# Side-chain changes in a minibinder against a DUF1508 protein

The target is a DUF1508 domain-containing protein from Gammaproteobacteria.

Target sequence: MSRFELNKSDDGKFNFSLKGDNGETLLVNSKPYFSKGSAMSDISSIRNNCEYEDRYERKEANGKYFFNLQAANHAVLGVSEEYPNEQMLEDAIALAKSQGTTGDIQASA

Starting binder: QPVSEYREFAEEFYKEYLELTAQGGLGPETQEEFNEELQHFEAQMMEEMETRGGSEEDKELFRRILEALRELRRRLRQ

Backbone model:
């Protein structure tokens, strides 16, 4: 099952990742959070936004492909890892759309 | 998200602010990063308030939470 993982790193900041059904990382936070509540708020926003095509900003740099997921107000909610081609990028977006609505959160902090 | 959860999220921000200032304050870069995160959180709350159908009581609670966060941001700039 897909889930969000929320972790506190050694520097005291919080990070999340969205793990797909097969364990693949679909989204991560763009910047570490000072506040656990801030991270939780963005996870909630991802659930509300990930189903919509117009919330995905596709990017290319140095021969690699990645995307940002945005809220309706254009705030970045999460970023993907880098993919070697457009097909893998589009597959990842399709998975984020279908699996980012998960209510399952695994928090270590 | 229930409005009560946004209150808890805001309380987490306030706790983090107190902890950082007790450790000898924020340097300019850390202060800017904290302010950016707080601004982002406020923007997401405003979006939720505007798109949320709800009672006048819910809207008033959102306004109070936003006011508390704006006060926190003013303290950061001092």
């Amino acid at each position: 099952m897909s889930r969000f993982e929320l972790n506190k790193s050694d520097d005291g900041k919080f990070n999340f990742s969205l793990k797909g059904d097969n364990g693949e990382t679909l989204l991560v936070n763009s910047k570490p959070y000072f506040s656990k509540g801030s991270a939780m708020s963005d996870i909630s926003s991802i659930r509300n936004n990930c189903e919509y095509e117009d919330r995905y900003e596709r990017k290319e740099a140095n021969g690699k492909y990645f995307f940002n997921l945005q809220a309706a107000n254009h705030a970045v909610l999460g970023v993907s890892e880098e993919y070697p081609n457009e097909q893998m990028l589009e597959d990842a977006i399709a998975l984020a759309k279908s699996q980012g609505t998960t209510g399952d959160i695994q928090a270590s902090a | 998200q229930p409005v009560s959860e946004y209150r808890e999220f805001a309380e987490e921000f306030y706790k983090e602010y107190l902890e950082l200032t007790a450790q000898g304050g924020l340097g300019p870069e850390t202060q800017e990063e904290f302010n950016e995160e707080l601004q982002h959180f406020e923007a997401q709350m405003m979006e939720e308030m505007e798109t949320r159908g709800g009672s006048e009581e819910d809207k008033e609670l959102f306004r109070r939470i936003l006011e508390a966060l704006r006060e926190l941001r003013r303290r950061l700039r001092q």

All structures and binding outcomes described here are computational predictions and have not been measured.

## Tyr6→Asn/His40→Gln

After Tyr6→Asn/His40→Gln, the binder shows a large loss in predicted affinity against the starting design, which remains the reference. Originally, binder His40 hydrogen-bonds to target Asp42, and Tyr6 grazes target Ser41 and Ser44. The variant cannot be placed reliably on the target, and the effects of the two changes cannot be separated.

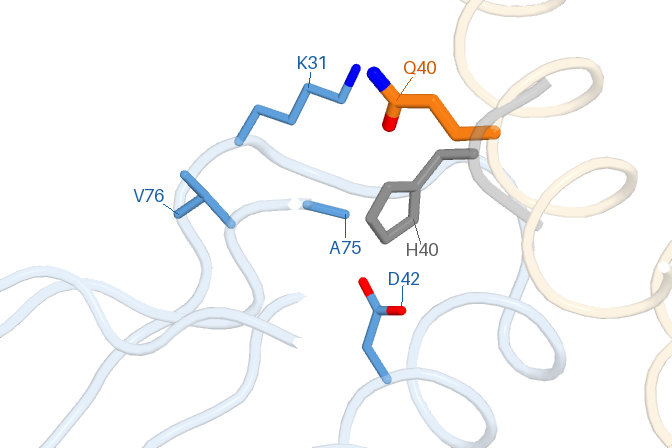
His40→Gln (old side chain gray, new orange) with target Lys31, Asp42, Ala75 and Val76 (blue). Throughout, dashed lines are the polar contacts of just the one model drawn; only those that persist from model to model count as bonds in the text.

## Phe9→Ile/Thr30→Ala

Predicted affinity rises for Phe9→Ile/Thr30→Ala, which becomes the reference. Both smaller side chains keep their partners: target Gly37, Met40 and Ser41 for Ile9, and target Phe34 for Ala30. Binder Glu5 gains bonds to target Ser44 and Arg47, although some other contacts lapse. Less bulk may let the helices settle better.

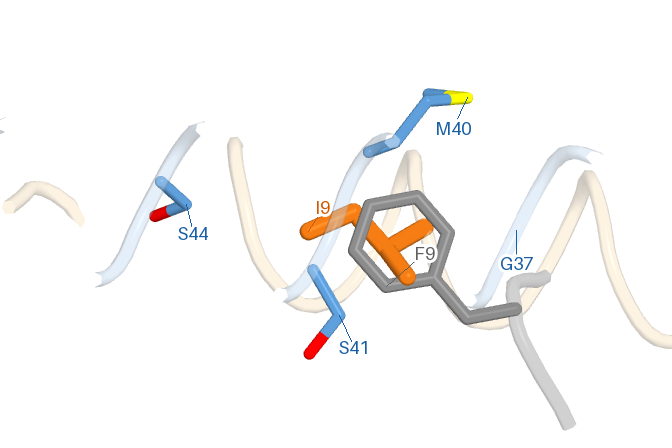
Phe9→Ile with target Gly37, Met40, Ser41 and Ser44.

## Tyr6→Leu/Ile9→Ser/Glu37→Tyr

Once Tyr6→Leu/Ile9→Ser/Glu37→Tyr is introduced, the modelled interaction weakens sharply, and the reference stands. Binder Tyr37 lacks the glutamate's hydrogen bonds to target Phe34 and Ser35, Ser9 no longer reaches target Gly37, and the binder shifts position. Losing the polar anchor plausibly contributes, though no change is isolated.

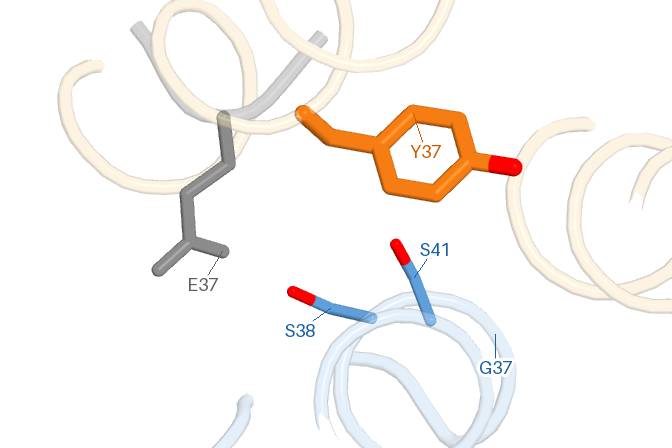
Glu37→Tyr with target Gly37, Ser38 and Ser41, the old binder superposed on the new pose.

## Phe13→Arg/Phe41→Asp/Glu47→Leu

Following Phe13→Arg/Phe41→Asp/Glu47→Leu, computed binding is reduced, so the changes are discarded. Binder Arg13 and Asp41 hydrogen-bond to target Gly37 and Ser38, respectively, and Leu47 adds contact with target Ala72. These gains may not repay replacing two aromatic rings on the target surface with charges that are costly to desolvate.

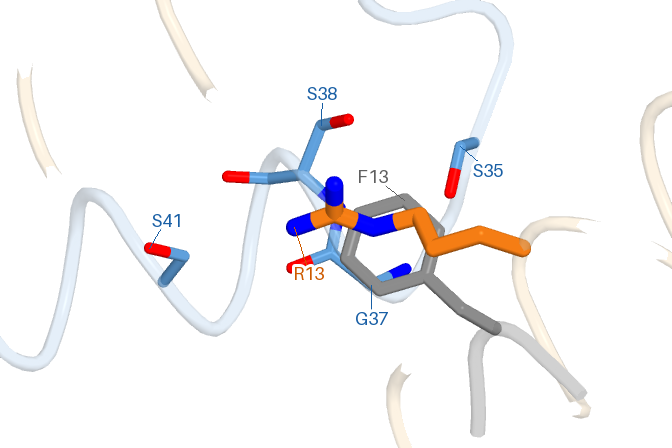
Phe13→Arg with target Ser35, Gly37, Ser38 and Ser41.

## Ile9→Val/Glu48→Gln

The Ile9→Val/Glu48→Gln variant is predicted to bind worse and is dropped. Binder Val9 still meets target Gly37, Met40 and Ser41, and Gln48 gains a hydrogen bond to target Asn48. The contacts do not explain the loss, though valine may fill the site less completely.

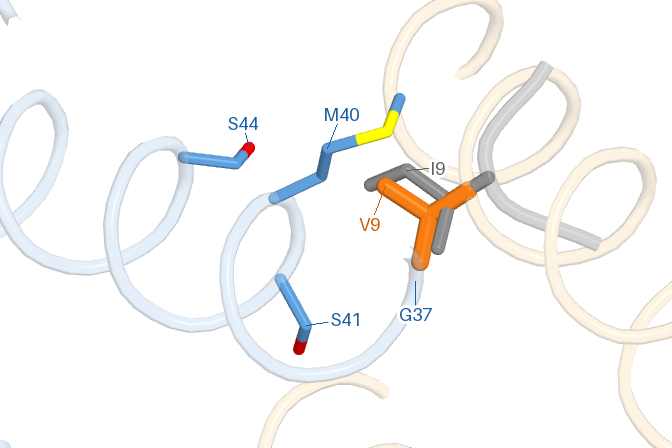
Ile9→Val with target Gly37, Met40, Ser41 and Ser44.

## Phe41→Leu

Phe41→Leu greatly weakens predicted binding and is not kept. The binder's ring rests on target Ser41, which leucine only brushes, and binder Glu5 loses its bonds to target Ser44 and Arg47. Hydrophobicity alone appears insufficient here, perhaps because a broad, flat face is needed to seat the binder.

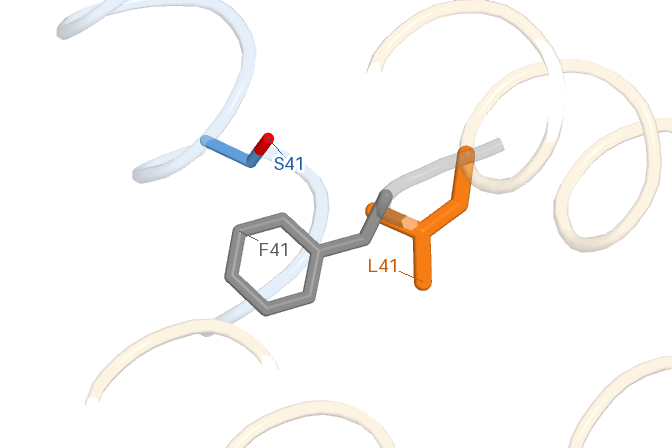
Phe41→Leu with target Ser41.

## Glu33→Met

After Glu33→Met, expected affinity is about level with the reference, which is retained. Methionine gives up the salt bridge to target Lys13 but still lies against target Phe34, suggesting that this charge pair adds little.

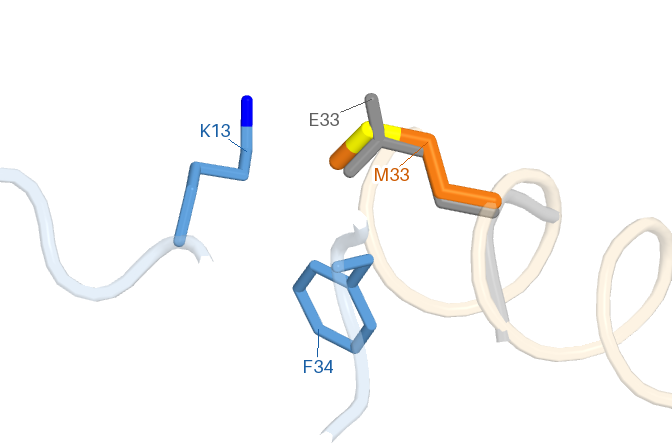
Glu33→Met with target Lys13 and Phe34.

## Gln1→Ile/Glu16→Asp/Glu33→Pro

Predicted affinity falls for Gln1→Ile/Glu16→Asp/Glu33→Pro, leaving the reference in place. Binder Ile1 loses a hydrogen bond to target Asn48, while Asp16 adds one to the backbone of target Gly37. Pro33 forfeits the bridge to target Lys13, but methionine does so harmlessly, so any cost from proline more likely reflects strain in the binder's second helix.

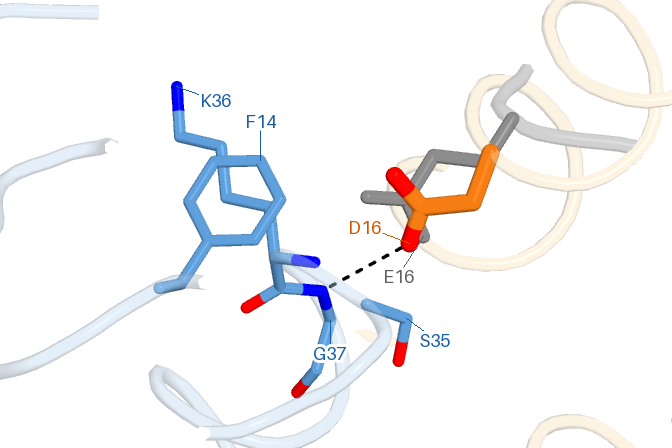
Glu16→Asp with target Phe14, Ser35, Lys36 and Gly37.

## Phe34→Met/Gln44→Glu

The Phe34→Met/Gln44→Glu variant brings no clear predicted gain or loss and is not adopted. Binder Met34 maintains contact with target Phe34. Binder Glu44 hydrogen-bonds to target Ser41 and Ser45 but sits near target Asp42, where charge repulsion may offset any benefit.

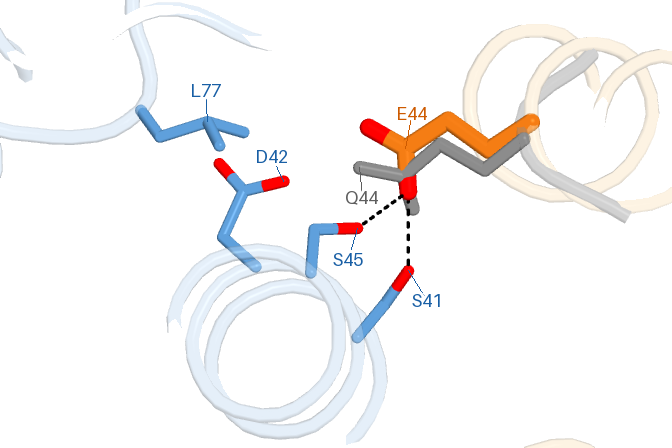
Gln44→Glu with target Ser41, Asp42, Ser45 and Leu77.

## Glu5→Asp

Glu5→Asp strengthens predicted binding and gives the new reference. Aspartate preserves the salt bridge to target Arg47 and the hydrogen bond to target Ser44, and now also nestles against that serine. Binder Glu48 gains a hydrogen bond to target Ser45. The shorter side chain may sacrifice less flexibility on binding.

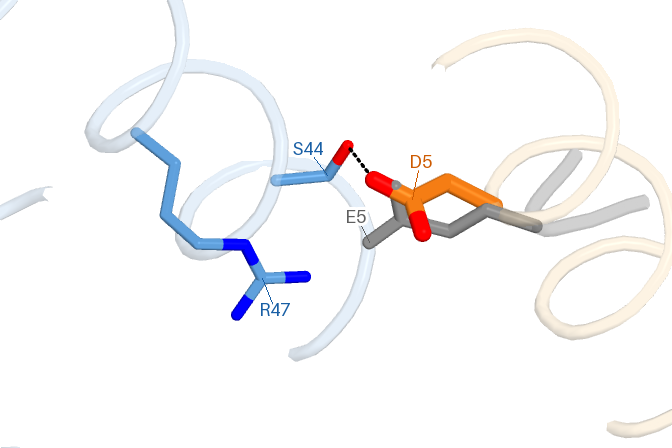
Glu5→Asp with target Ser44 and Arg47.

## Asp5→Thr/Ala22→Gly/Glu48→Leu

With Asp5→Thr/Ala22→Gly/Glu48→Leu in place, the modelled interaction weakens, and the variant is set aside. Binder Thr5 cannot form the salt bridge to target Arg47, and Leu48 loses hydrogen bonds to target Ser45 and Asn48. Either loss could matter, as could added flexibility from Gly22, which lies outside the interface.

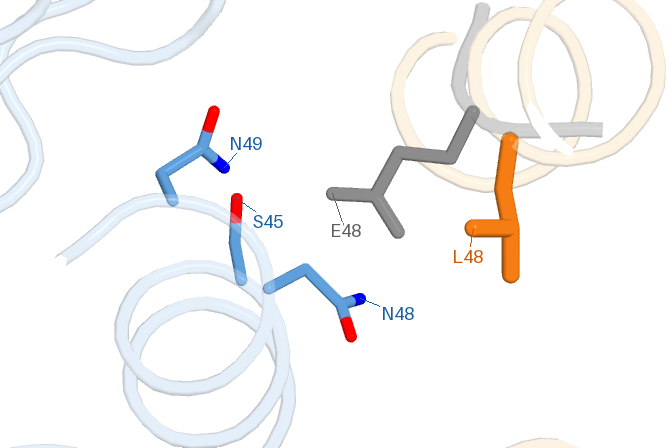
Glu48→Leu with target Ser45, Asn48 and Asn49.

## Glu12→Val/Glu48→Leu

Following Glu12→Val/Glu48→Leu, computed binding declines, and the reference is unchanged. Binder Val12 still touches target Lys36, Gly37 and Met40, whereas Leu48 makes no lasting contact. The recurring loss of hydrogen bonds at position 48 is a likely cause, although that change is never tested alone.

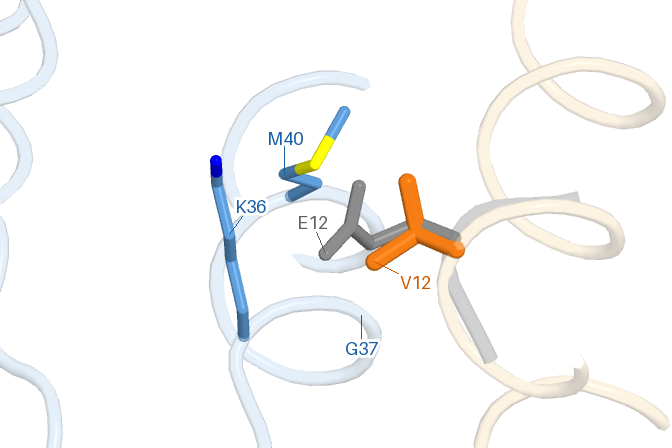
Glu12→Val with target Lys36, Gly37 and Met40.

## Glu37→Gln

The Glu37→Gln variant is predicted to bind far worse and is rejected. Binder Glu37 hydrogen-bonds to the backbone of target Phe34 and Ser35 and to that serine's hydroxyl; of these bonds, glutamine keeps only the one to the Ser35 backbone. Both carboxylate oxygens accept hydrogen bonds, whereas an amide replaces one with a donor, which probably suits this loop poorly.

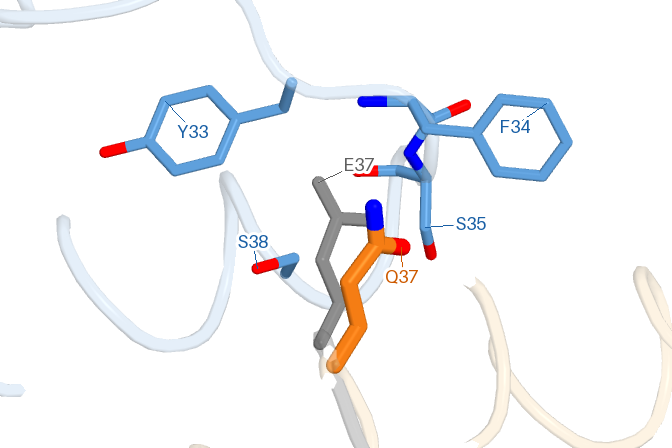
Glu37→Gln with target Tyr33, Phe34, Ser35 and Ser38.

## Tyr6→Phe/Phe34→Leu

Tyr6→Phe/Phe34→Leu improves predicted binding and is carried forward as the reference. Neither ring at binder position 6 consistently meets the target. Binder Leu34 stays against target Phe34 but leaves target Ser35, and the salt bridge to target Lys13 disappears. These contacts do not account for the gain.

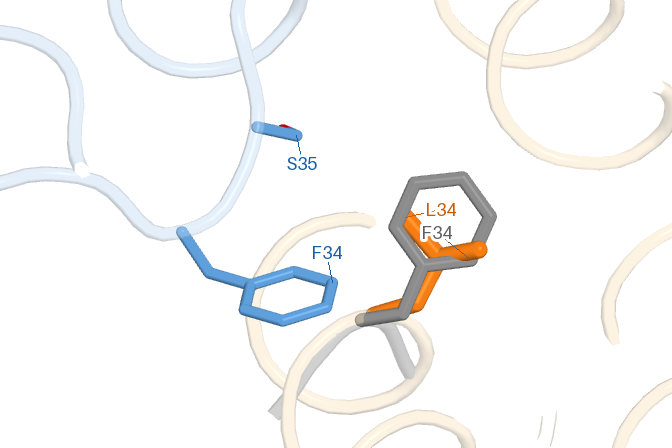
Binder Phe34→Leu with target Phe34 and Ser35.

## Asp5→Glu/Ala30→Arg

After Asp5→Glu/Ala30→Arg, the binder shows a steep loss in predicted affinity, so the reference holds. Binder Glu5 keeps its polar bonds but no longer sits snugly on target Ser44, undoing an earlier favorable change. Arg30 only skims target Phe34, where alanine fits closely, so its bulk or charge may add to the penalty.

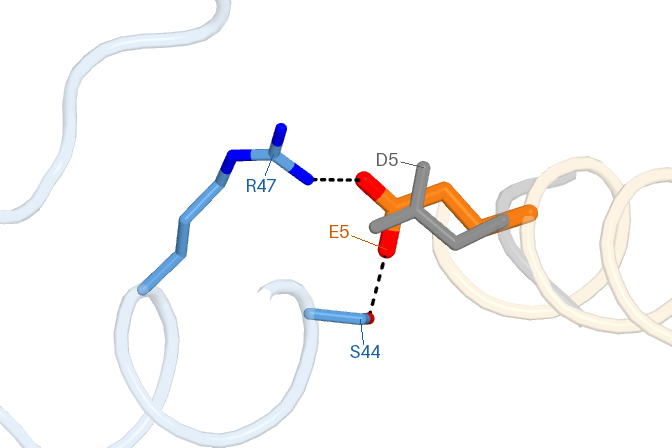
Asp5→Glu with target Ser44 and Arg47.

## Leu18→Asp/His40→Arg/Gln44→Asn

Predicted affinity goes up for Leu18→Asp/His40→Arg/Gln44→Asn, making it the reference. Binder His40 has no stable partner by this stage, whereas Arg40 forms a salt bridge with target Asp42 and hydrogen-bonds to the backbone of target Val76. Binder Asn44 keeps a hydrogen bond to target Ser41 and moves another from target Ser45 to Asp42. Asp18 stays clear of the target. Better pairing around target Asp42 is a plausible explanation, but no single change can be credited.

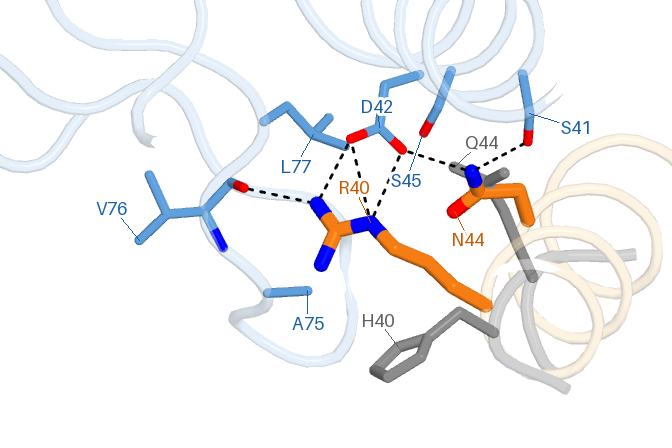
His40→Arg/Gln44→Asn with target Ser41, Asp42, Ser45 and Val76.

## Final design and interface preferences

The best design carries Glu5→Asp/Tyr6→Phe/Phe9→Ile/Leu18→Asp/Thr30→Ala/Phe34→Leu/His40→Arg/Gln44→Asn. It is predicted to bind far better than the starting binder, with a confidently modelled interface.

Final sequence: QPVSDFREIAEEFYKEYDELTAQGGLGPEAQEELNEELQRFEANMMEEMETRGGSEEDKELFRRILEALRELRRRLRQ

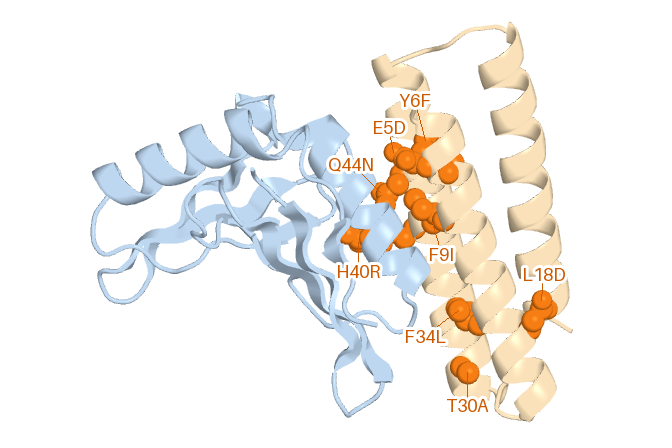
The final complex, with the target pale blue, the binder pale orange and the changed side chains as orange spheres.

The predictions most clearly favor glutamate at binder position 37, accepting hydrogen bonds from the target's Phe34–Ser35 loop, and phenylalanine at 41, covering target Ser41. They also prefer aspartate to glutamate at 5, although its contacts with target Ser44 do not persist in the final model.

On the less direct evidence of combined changes, they favor Ile9 and Phe13 against the target helix around Gly37, and Ala30 and Leu34 beside target Phe34. Polar side chains fare well farther along: Arg40 and Asn44 at target Asp42, and Glu48 near target Ser45 and Asn48.

The models disfavor glutamine at binder position 37 and leucine at 41, conservative as both look. More tentatively, they argue against side chains smaller than isoleucine at 9, charges replacing the rings at 13 and 41, arginine at 30, proline at 33 and leucine at 48.